# Designing a nanobody against a Herbaspirillum protein

The target is the Regulator of ribonuclease activity B domain-containing protein from Herbaspirillum.

Target sequence: MKNIVITILMALSLTSALAEECETRNNNISLEKIQGMFGQIKNQAKWDMSAPLVWGYFFVDPSQSKLSELSNYLGTNGYNMVELFFNGKSFTLHVEKSEVHTPESLNQRNTDFSALAKQRCIRSYDGFDVGAPKKS

Starting nanobody, numbered sequentially along the chain: QVQLVETGGGLVQAGGSLRLSCAASGNTFGILAMGWFRQAPGKQRELVAAITDDGRTDYADSVKGRFTISRDNTKGSVYLQMNSLKPEDTAVYYCAAEFGTHLREDADYWGRGTQVTVSS

Predicted complex (target, then binder):
């Protein structure tokens, strides 16, 4: 009686688990649009753009904890937290800083905050607003 | 220098549709966000829908799937298509515009409002 030894070759396939990359929405507001905004504010004599104004910045994510951690980080970098608001679907972090911007410096801030959102896997940096100077 | 005028309000039966228009006059270049708020009698004014100049939209949960905001940057106009209207949608609807990219209650420009009444 011939003994047949069947060797089953098990191929070990190493499927590398692809790290799931978070999706962060880009800010698409152009320098030209920001320049237009500054021109309009100046033409309407609404605020003195050469003086400190209160600039607000907005980050949106479904996770409260991500935005709380970002708020703490920004707090150590001179930003004040105004609000962490839930709209029923996602949270919005609103921080602010009294500062002078030019169109170019605001454009750079938008670039930097878009990168910061991506670095922290935050859904989006939603942009900015501008308000009256702080009362002294 | 920028004035906002709403049109398209009125009386409609529940389940009906209305389209609101907001015409901006003056130089709208640099207005980065526009949208709609509403205020029912005895209630605080609330955001309904917002749109940025690059087409990003945001909606109140109560109107998602029923309302659609759109913008014509060439005309400086914003529109609110309101479908499947409910009595709870009854309010004065205000157009608002903002130099920033995030539309809030302290927006830079406001229309006078247009009444929307939804009868049961």
């Amino acid at each position: 009686m011939k003994n047949i030894v069947i060797t089953i070759l098990m191929a070990l396939s190493l499927t590398s688990a692809l790290a799931e990359e978070c999706e962060t929405r880009n800010n698409n507001i152009s320098l030209e649009k920001i320049q237009g905004m500054f021109g309009q504010i100046k033409n309407q004599a609404k605020w003195d753009m050469s003086a400190p104004l209160v600039w607000g910045y907005f980050f949106v994510d479904p996770s409260q904890s991500k935005l709380s951690e970002l708020s703490n980080y920004l707090g150590t970098n001179g930003y004040n937290m105004v609000e962490l608001f839930f709209n029923g679907k996602s949270f919005t972090l609103h921080v602010e800083k009294s500062e002078v911007h030019t169109p170019e410096s605001l454009n750079q801030r938008n670039t930097d905050f878009s990168a910061l959102a991506k670095q922290r896997c935050i859904r989006s940096y939603d942009g900015f607003d501008v308000g009256a100077p702080k009362k002294s | 220098q920028v004035q906002l005028v709403e049109t398209g309000g009125g009386l409609v039966q529940a389940g009906g549709s209305l389209r609101l228009s907001c015409a901006a006059s003056g130089n709208t270049f640099g207005i980065l966000a526009m949208g709609w708020f509403r205020q029912a009698p005895g209630k605080q004014r609330e955001l309904v829908a917002a749109i940025t100049d690059d087409g990003r939209t945001d909606y109140a949960d109560s109107v998602k799937g029923r309302f659609t905001i759109s913008r014509d940057n060439t005309k400086g106009s914003v529109y609110l298509q309101m479908n499947s209207l409910k009595p709870e949608d009854t309010a004065v609807y205000y157009c608002a515009a903002e130099f920033g990219t995030h539309l809030r209650e302290d927006a830079d420009y406001w229309g006078r409002g247009t009444q929307v009444t939804v009868s049961s």

All structures and binding effects described here, however plausible, are computed predictions rather than measurements.

## The three binding loops

What happens when the binder's Gly30 in CDR1 changes to Val, and Asp54 in CDR2 to Gln?

Result: The variant is less likely to bind, by the model, and is dropped. Gly30 grazes the target helix at Lys33, Gly36 and Met37, while Asp54 rests against target Asn28 and Ile29. The variant cannot be placed reliably. Valine may crowd the helix, but either mutation could be responsible.

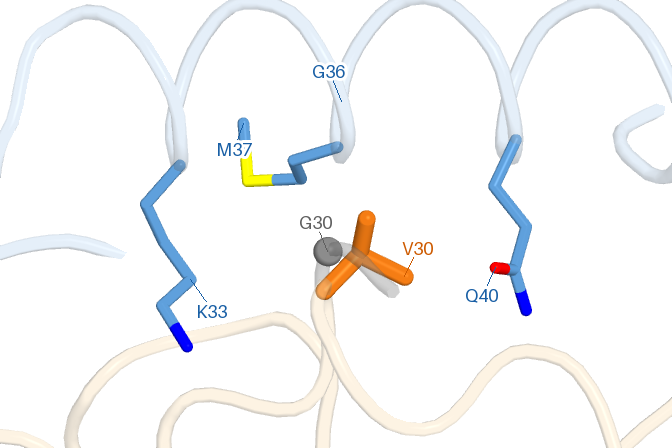
Gly30 to Val near target Lys33, Gly36, Met37 and Gln40, with the old residue gray, the new one orange and the target blue. These views use one predicted model apiece and draw its polar contacts as dashes; the text goes by what most predictions agree on, which may be fewer bonds.

What about Asp54 to Gly, together with Glu98 to Arg in CDR3?

Result: Computed binding goes up, and this becomes the parent sequence. Glu98 holds a negative charge beside the target's negative Asp129, whereas Arg98 forms a salt bridge with it. Binder Arg104 moves from Asp129 to target Glu83 and Phe85, and Gly54 makes no lasting contact. Turning repulsion into attraction probably helps, though the two mutations are not tested separately.

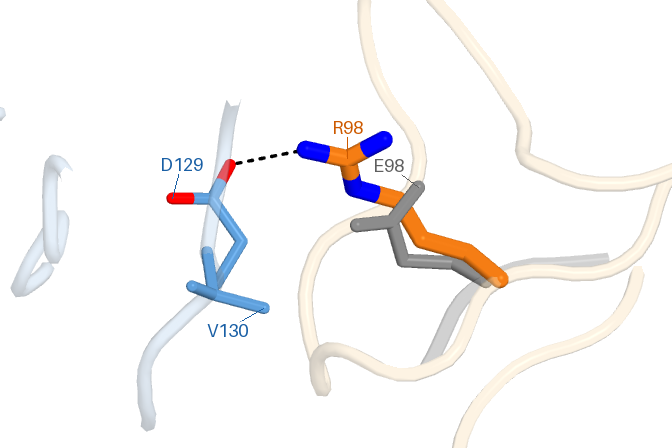
Glu98 to Arg beside target Asp129 and Val130.

## CDR3 between the target's helix and strands

How does Phe99 to Met fare in CDR3?

Result: It scores below the parent sequence, so Phe99 stays. The ring lies against Met37, Gln40 and Ile41 of the target helix, and methionine loses the Met37 contact. New hydrogen bonds elsewhere apparently do not make up for a broad, rigid hydrophobic surface.

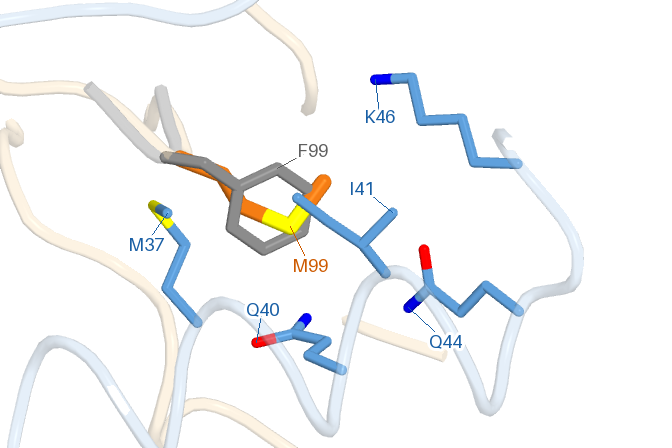
Phe99 to Met against target Met37, Gln40 and Ile41.

What comes of pairing Arg56 to Lys in CDR2 with Thr101 to Ile in CDR3?

Result: Computed binding is about the same, and neither is kept. Lys56 preserves the salt bridge to target Asp126. Ile101 loses threonine's side-chain hydrogen bonds to the backbone of target Asp126 and Phe128, but new packing, including against target Phe58, may compensate. Its own backbone still bonds to that of Phe128.

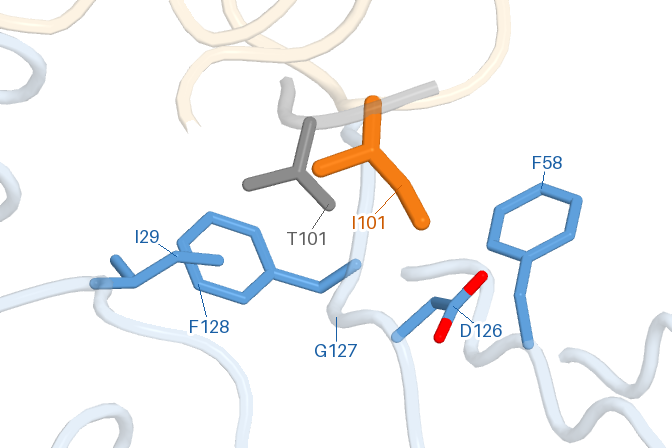
Thr101 to Ile among target Ile29, Phe58, Asp126, Gly127 and Phe128.

Further along CDR3, what does Arg104 to Asn do?

Result: The modelled interaction hardly changes, and Arg104 stays. The shorter, neutral asparagine gives up the salt bridge to target Glu83 and the contact with Phe85, and only brushes Asp129. Those contacts seem dispensable, or are offset by a new hydrogen bond from binder Gly30's backbone to target Gln40.

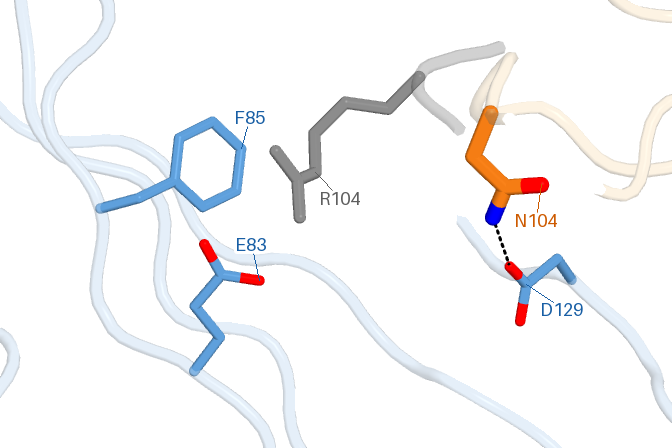
Arg104 to Asn near target Glu83, Phe85 and Asp129.

What if Arg98 changes to Trp?

Result: This is predicted to impair binding severely, and is discarded. Tryptophan loses the salt bridge to target Asp129 and finds no stable contact of its own. Binder Arg104 swings over to Asp129, leaving Glu83 and Phe85. As a lone mutation, it suggests that position 98 is better served by positive charge than by bulk.

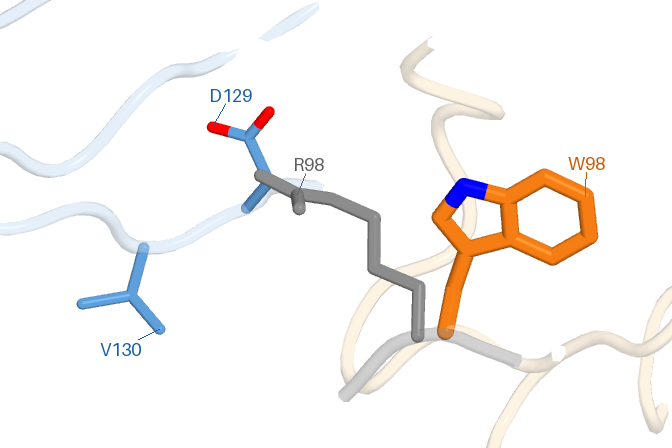
Arg98 to Trp beside target Asp129 and Val130.

How does the interface respond to Thr101 to Phe?

Result: Computed binding goes down, so Thr101 remains. Phenylalanine keeps the backbone pairing with target Phe128 and still meets Ile29, but cannot make threonine's side-chain hydrogen bonds. Binder Arg104 also leaves target Phe85. Since isoleucine lacks those bonds too, the ring's size may be the problem.

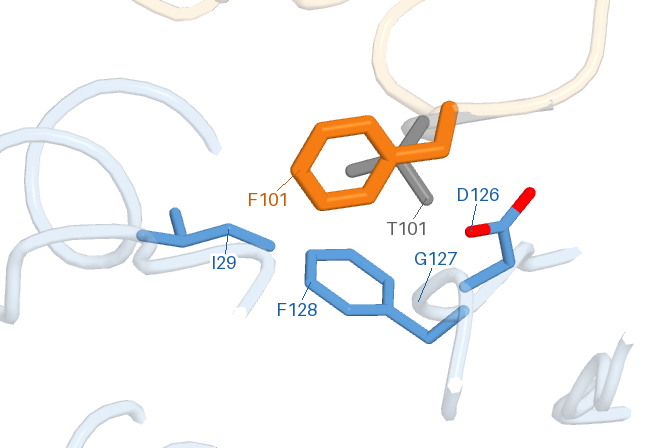
Thr101 to Phe among target Ile29, Asp126, Gly127 and Phe128.

## CDR1 and CDR3 around target Lys33 and Phe128

What follows from Phe29 to Leu in CDR1, combined with Thr101 to Asn?

Result: The pair scores about level with the parent sequence and is not adopted. Leu29 covers the same target residues as phenylalanine: Glu32, Lys33 and Gly36. Asparagine's amide takes over threonine's hydrogen bonds to the backbone of target Asp126 and Phe128, so both replacements appear to do much the same job as before.

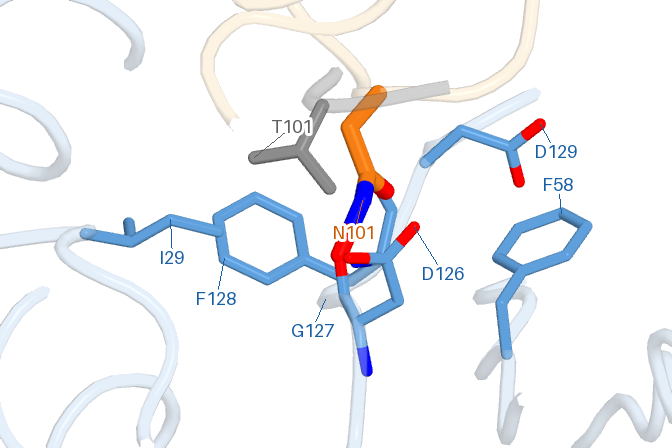
Thr101 to Asn beside target Ile29, Phe58 and Asp126 through Asp129.

What is the effect of Leu32 to Tyr, also in CDR1?

Result: The modelled interaction gets stronger, and Tyr32 joins the parent sequence. Leucine touches target Ile29, Lys33 and Phe128, yet tyrosine has no consistent partner here. Instead, binder Ile31 settles against target Lys33, Ile34 and Met37, while binder Phe29 loses its packing on that helix. The benefit may come indirectly, from a rearranged loop.

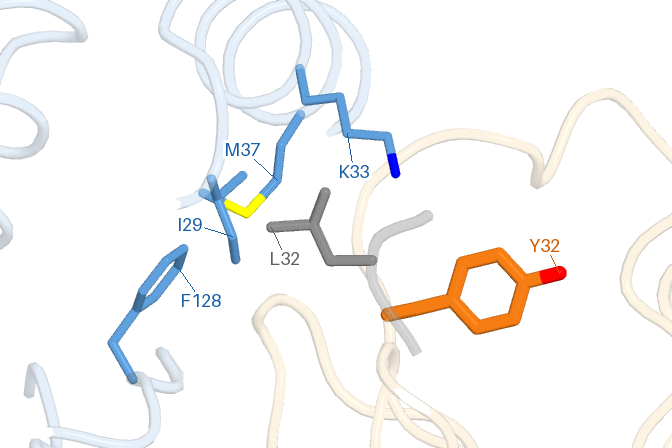
Leu32 to Tyr near target Ile29, Lys33, Met37 and Phe128.

## Along the target's Asp129 strand and Trp47 loop

What do two CDR3 mutations, Thr101 to Asp and Asp108 to Met, do together?

Result: Predicted binding holds roughly steady, and the parent sequence stands. Asp101 retains the hydrogen bonds to target Phe128 while exchanging contact with Ile29 for Gly127. Position 108 shifts from target Trp47 to Ala45. These trades seem to balance.

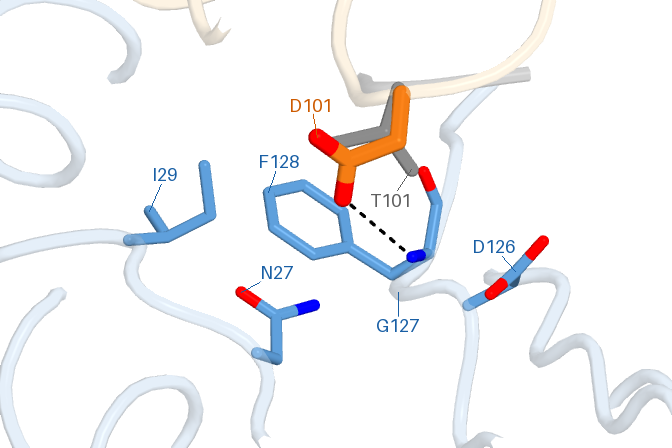
Thr101 to Asp near target Ile29, Asp126, Gly127 and Phe128.

How about Asp58 to Lys in CDR2 with Gly100 to Asn in CDR3?

Result: The variant scores far below the parent sequence and is set aside. Binder Asp58 just reaches target Phe85 and Asn87, and Gly100 skims Met37, Phe128 and Asp129. With both changed, no dependable bound arrangement emerges, so contacts cannot tell us which is responsible.

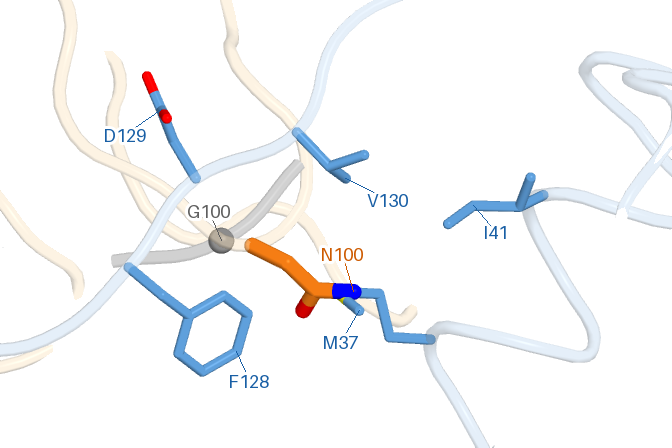
Gly100 to Asn, overlaid on the parent's pose near target Met37, Phe128 and Asp129.

Where does Arg98 to Tyr, paired with Asp108 to Gln, lead?

Result: Computed binding falls sharply, and neither is carried forward. Gln108 still meets target Trp47. Tyr98 lies against Asp129 and hydrogen-bonds to Val130's backbone, but the salt bridge is gone, as is binder Arg104's bridge to target Glu83. The resemblance to the tryptophan trial points to the lost charge at 98.

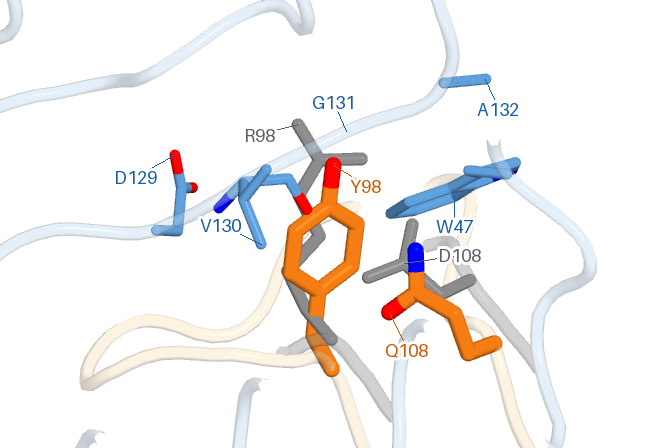
Arg98 to Tyr and Asp108 to Gln near target Trp47, Asp129 and Val130.

What does Gly100 to Val do alone?

Result: By the model, the variant is far less likely to bind, so Gly100 stays. Glycine's light contacts give way to a complex that cannot be modelled with confidence. Both replacements tried here suggest that there is little room for a side chain, or that the loop needs glycine's backbone flexibility.

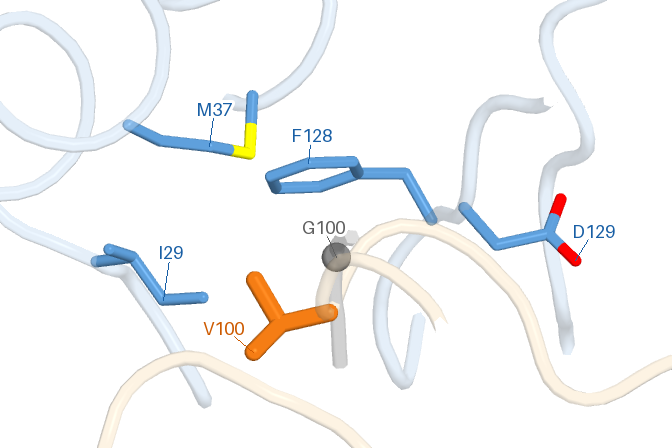
Gly100 to Val, overlaid on the parent's pose near target Ile29, Met37, Phe128 and Asp129.

What happens with Asp53 to Leu in CDR2 and Asp108 to Thr?

Result: The pair is predicted to improve binding and enters the parent sequence. Position 53 swaps a glancing contact with target Lys33 for one with Ile29, and Thr108 touches Trp47 less than aspartate does. Elsewhere, binder Arg56 gains packing on target Val60, and binder Thr101 on Gly127 and Phe128, while other contacts vanish. The contacts do not clearly explain the gain.

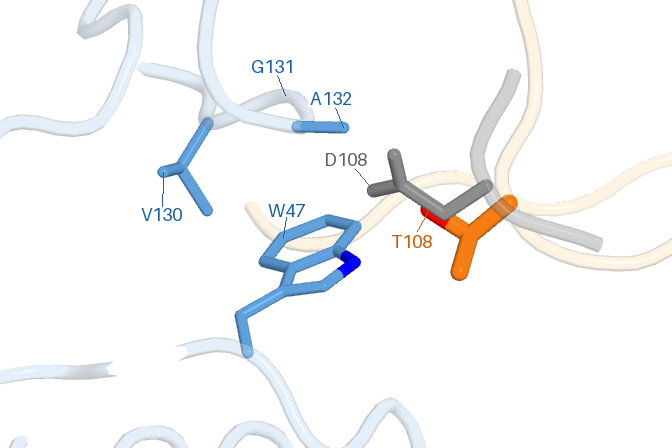
Asp108 to Thr near target Trp47, Val130, Gly131 and Ala132.

## The helix face around target Gln40

How does Phe99 to Ile compare?

Result: The modelled interaction gets much weaker, and Phe99 is retained. In this parent sequence, the ring nestles among target Met37, Gln40, Ile41, Ala45, Trp47 and Val130. Isoleucine keeps the backbone bond to Val130 but loses Met37, Gln40 and Ala45. As with methionine, being hydrophobic seems insufficient without the ring's reach.

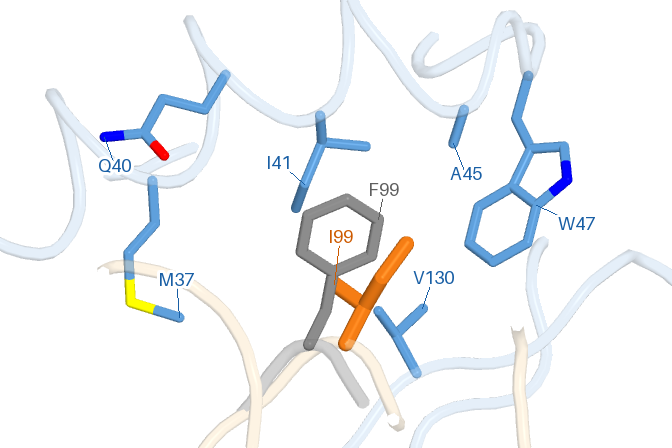
Phe99 to Ile among target Met37, Gln40, Ile41, Ala45, Trp47 and Val130.

What about Gly30 to Arg in CDR1 with Tyr109 to Gly in CDR3?

Result: Computed binding drops steeply, and both are rejected. In the parent sequence, Gly30 sits lightly against target Gln40 and Tyr109 hydrogen-bonds to target Gln44. The variant's placement is uncertain, so crowding at 30 and the loss of tyrosine's bond both remain possible causes.

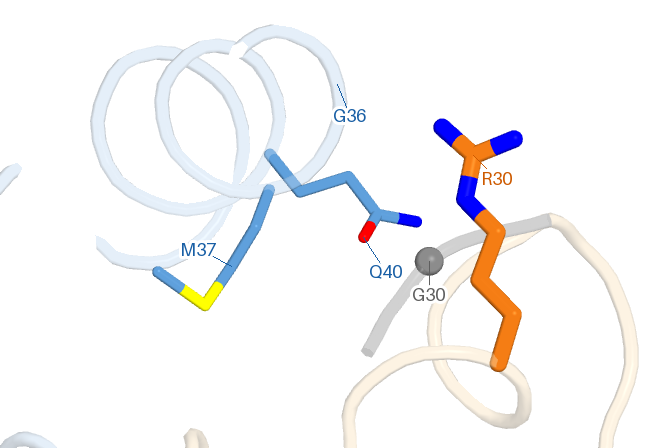
Gly30 to Arg, overlaid on the parent's pose near target Gly36, Met37 and Gln40.

## The whole interface

The best design carries Leu32 to Tyr, Asp53 to Leu, Asp54 to Gly, Glu98 to Arg and Asp108 to Thr. By the model, it is far more likely to bind than the starting nanobody, and its interface is confidently predicted.

Final sequence: QVQLVETGGGLVQAGGSLRLSCAASGNTFGIYAMGWFRQAPGKQRELVAAITLGGRTDYADSVKGRFTISRDNTKGSVYLQMNSLKPEDTAVYYCAARFGTHLREDATYWGRGTQVTVSS

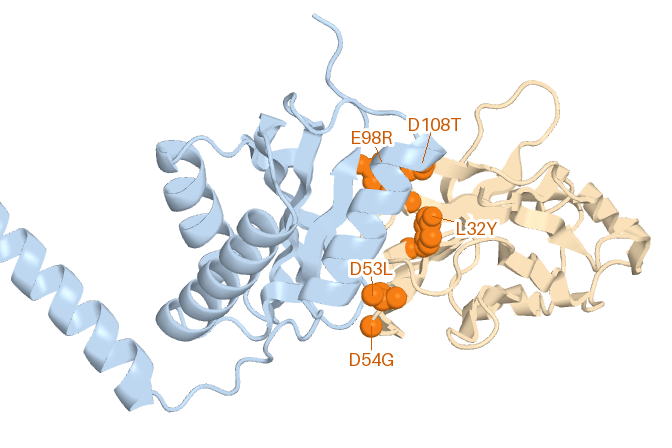
The final complex, with the target pale blue, the binder pale orange and the mutated side chains as orange spheres.

The predictions favor a binder anchored by CDR3: positive Arg98 facing target Asp129, aromatic Phe99 filling the pocket between the helix and Val130, and glycine at 100. Position 101 pairs its backbone with target Phe128 and appears to accept several modestly sized side chains. In CDR1 they favor Tyr32, which in the final model hydrogen-bonds to target Gln40, alongside hydrophobic Ile31 against the helix. Arg104's salt bridge looks optional.

They disfavor aromatics at 98, and probably an acid there too, along with nonaromatic replacements at 99, a side chain at 100 and a bulky ring at 101. Keeping Gly30 also looks prudent, although it is never changed alone.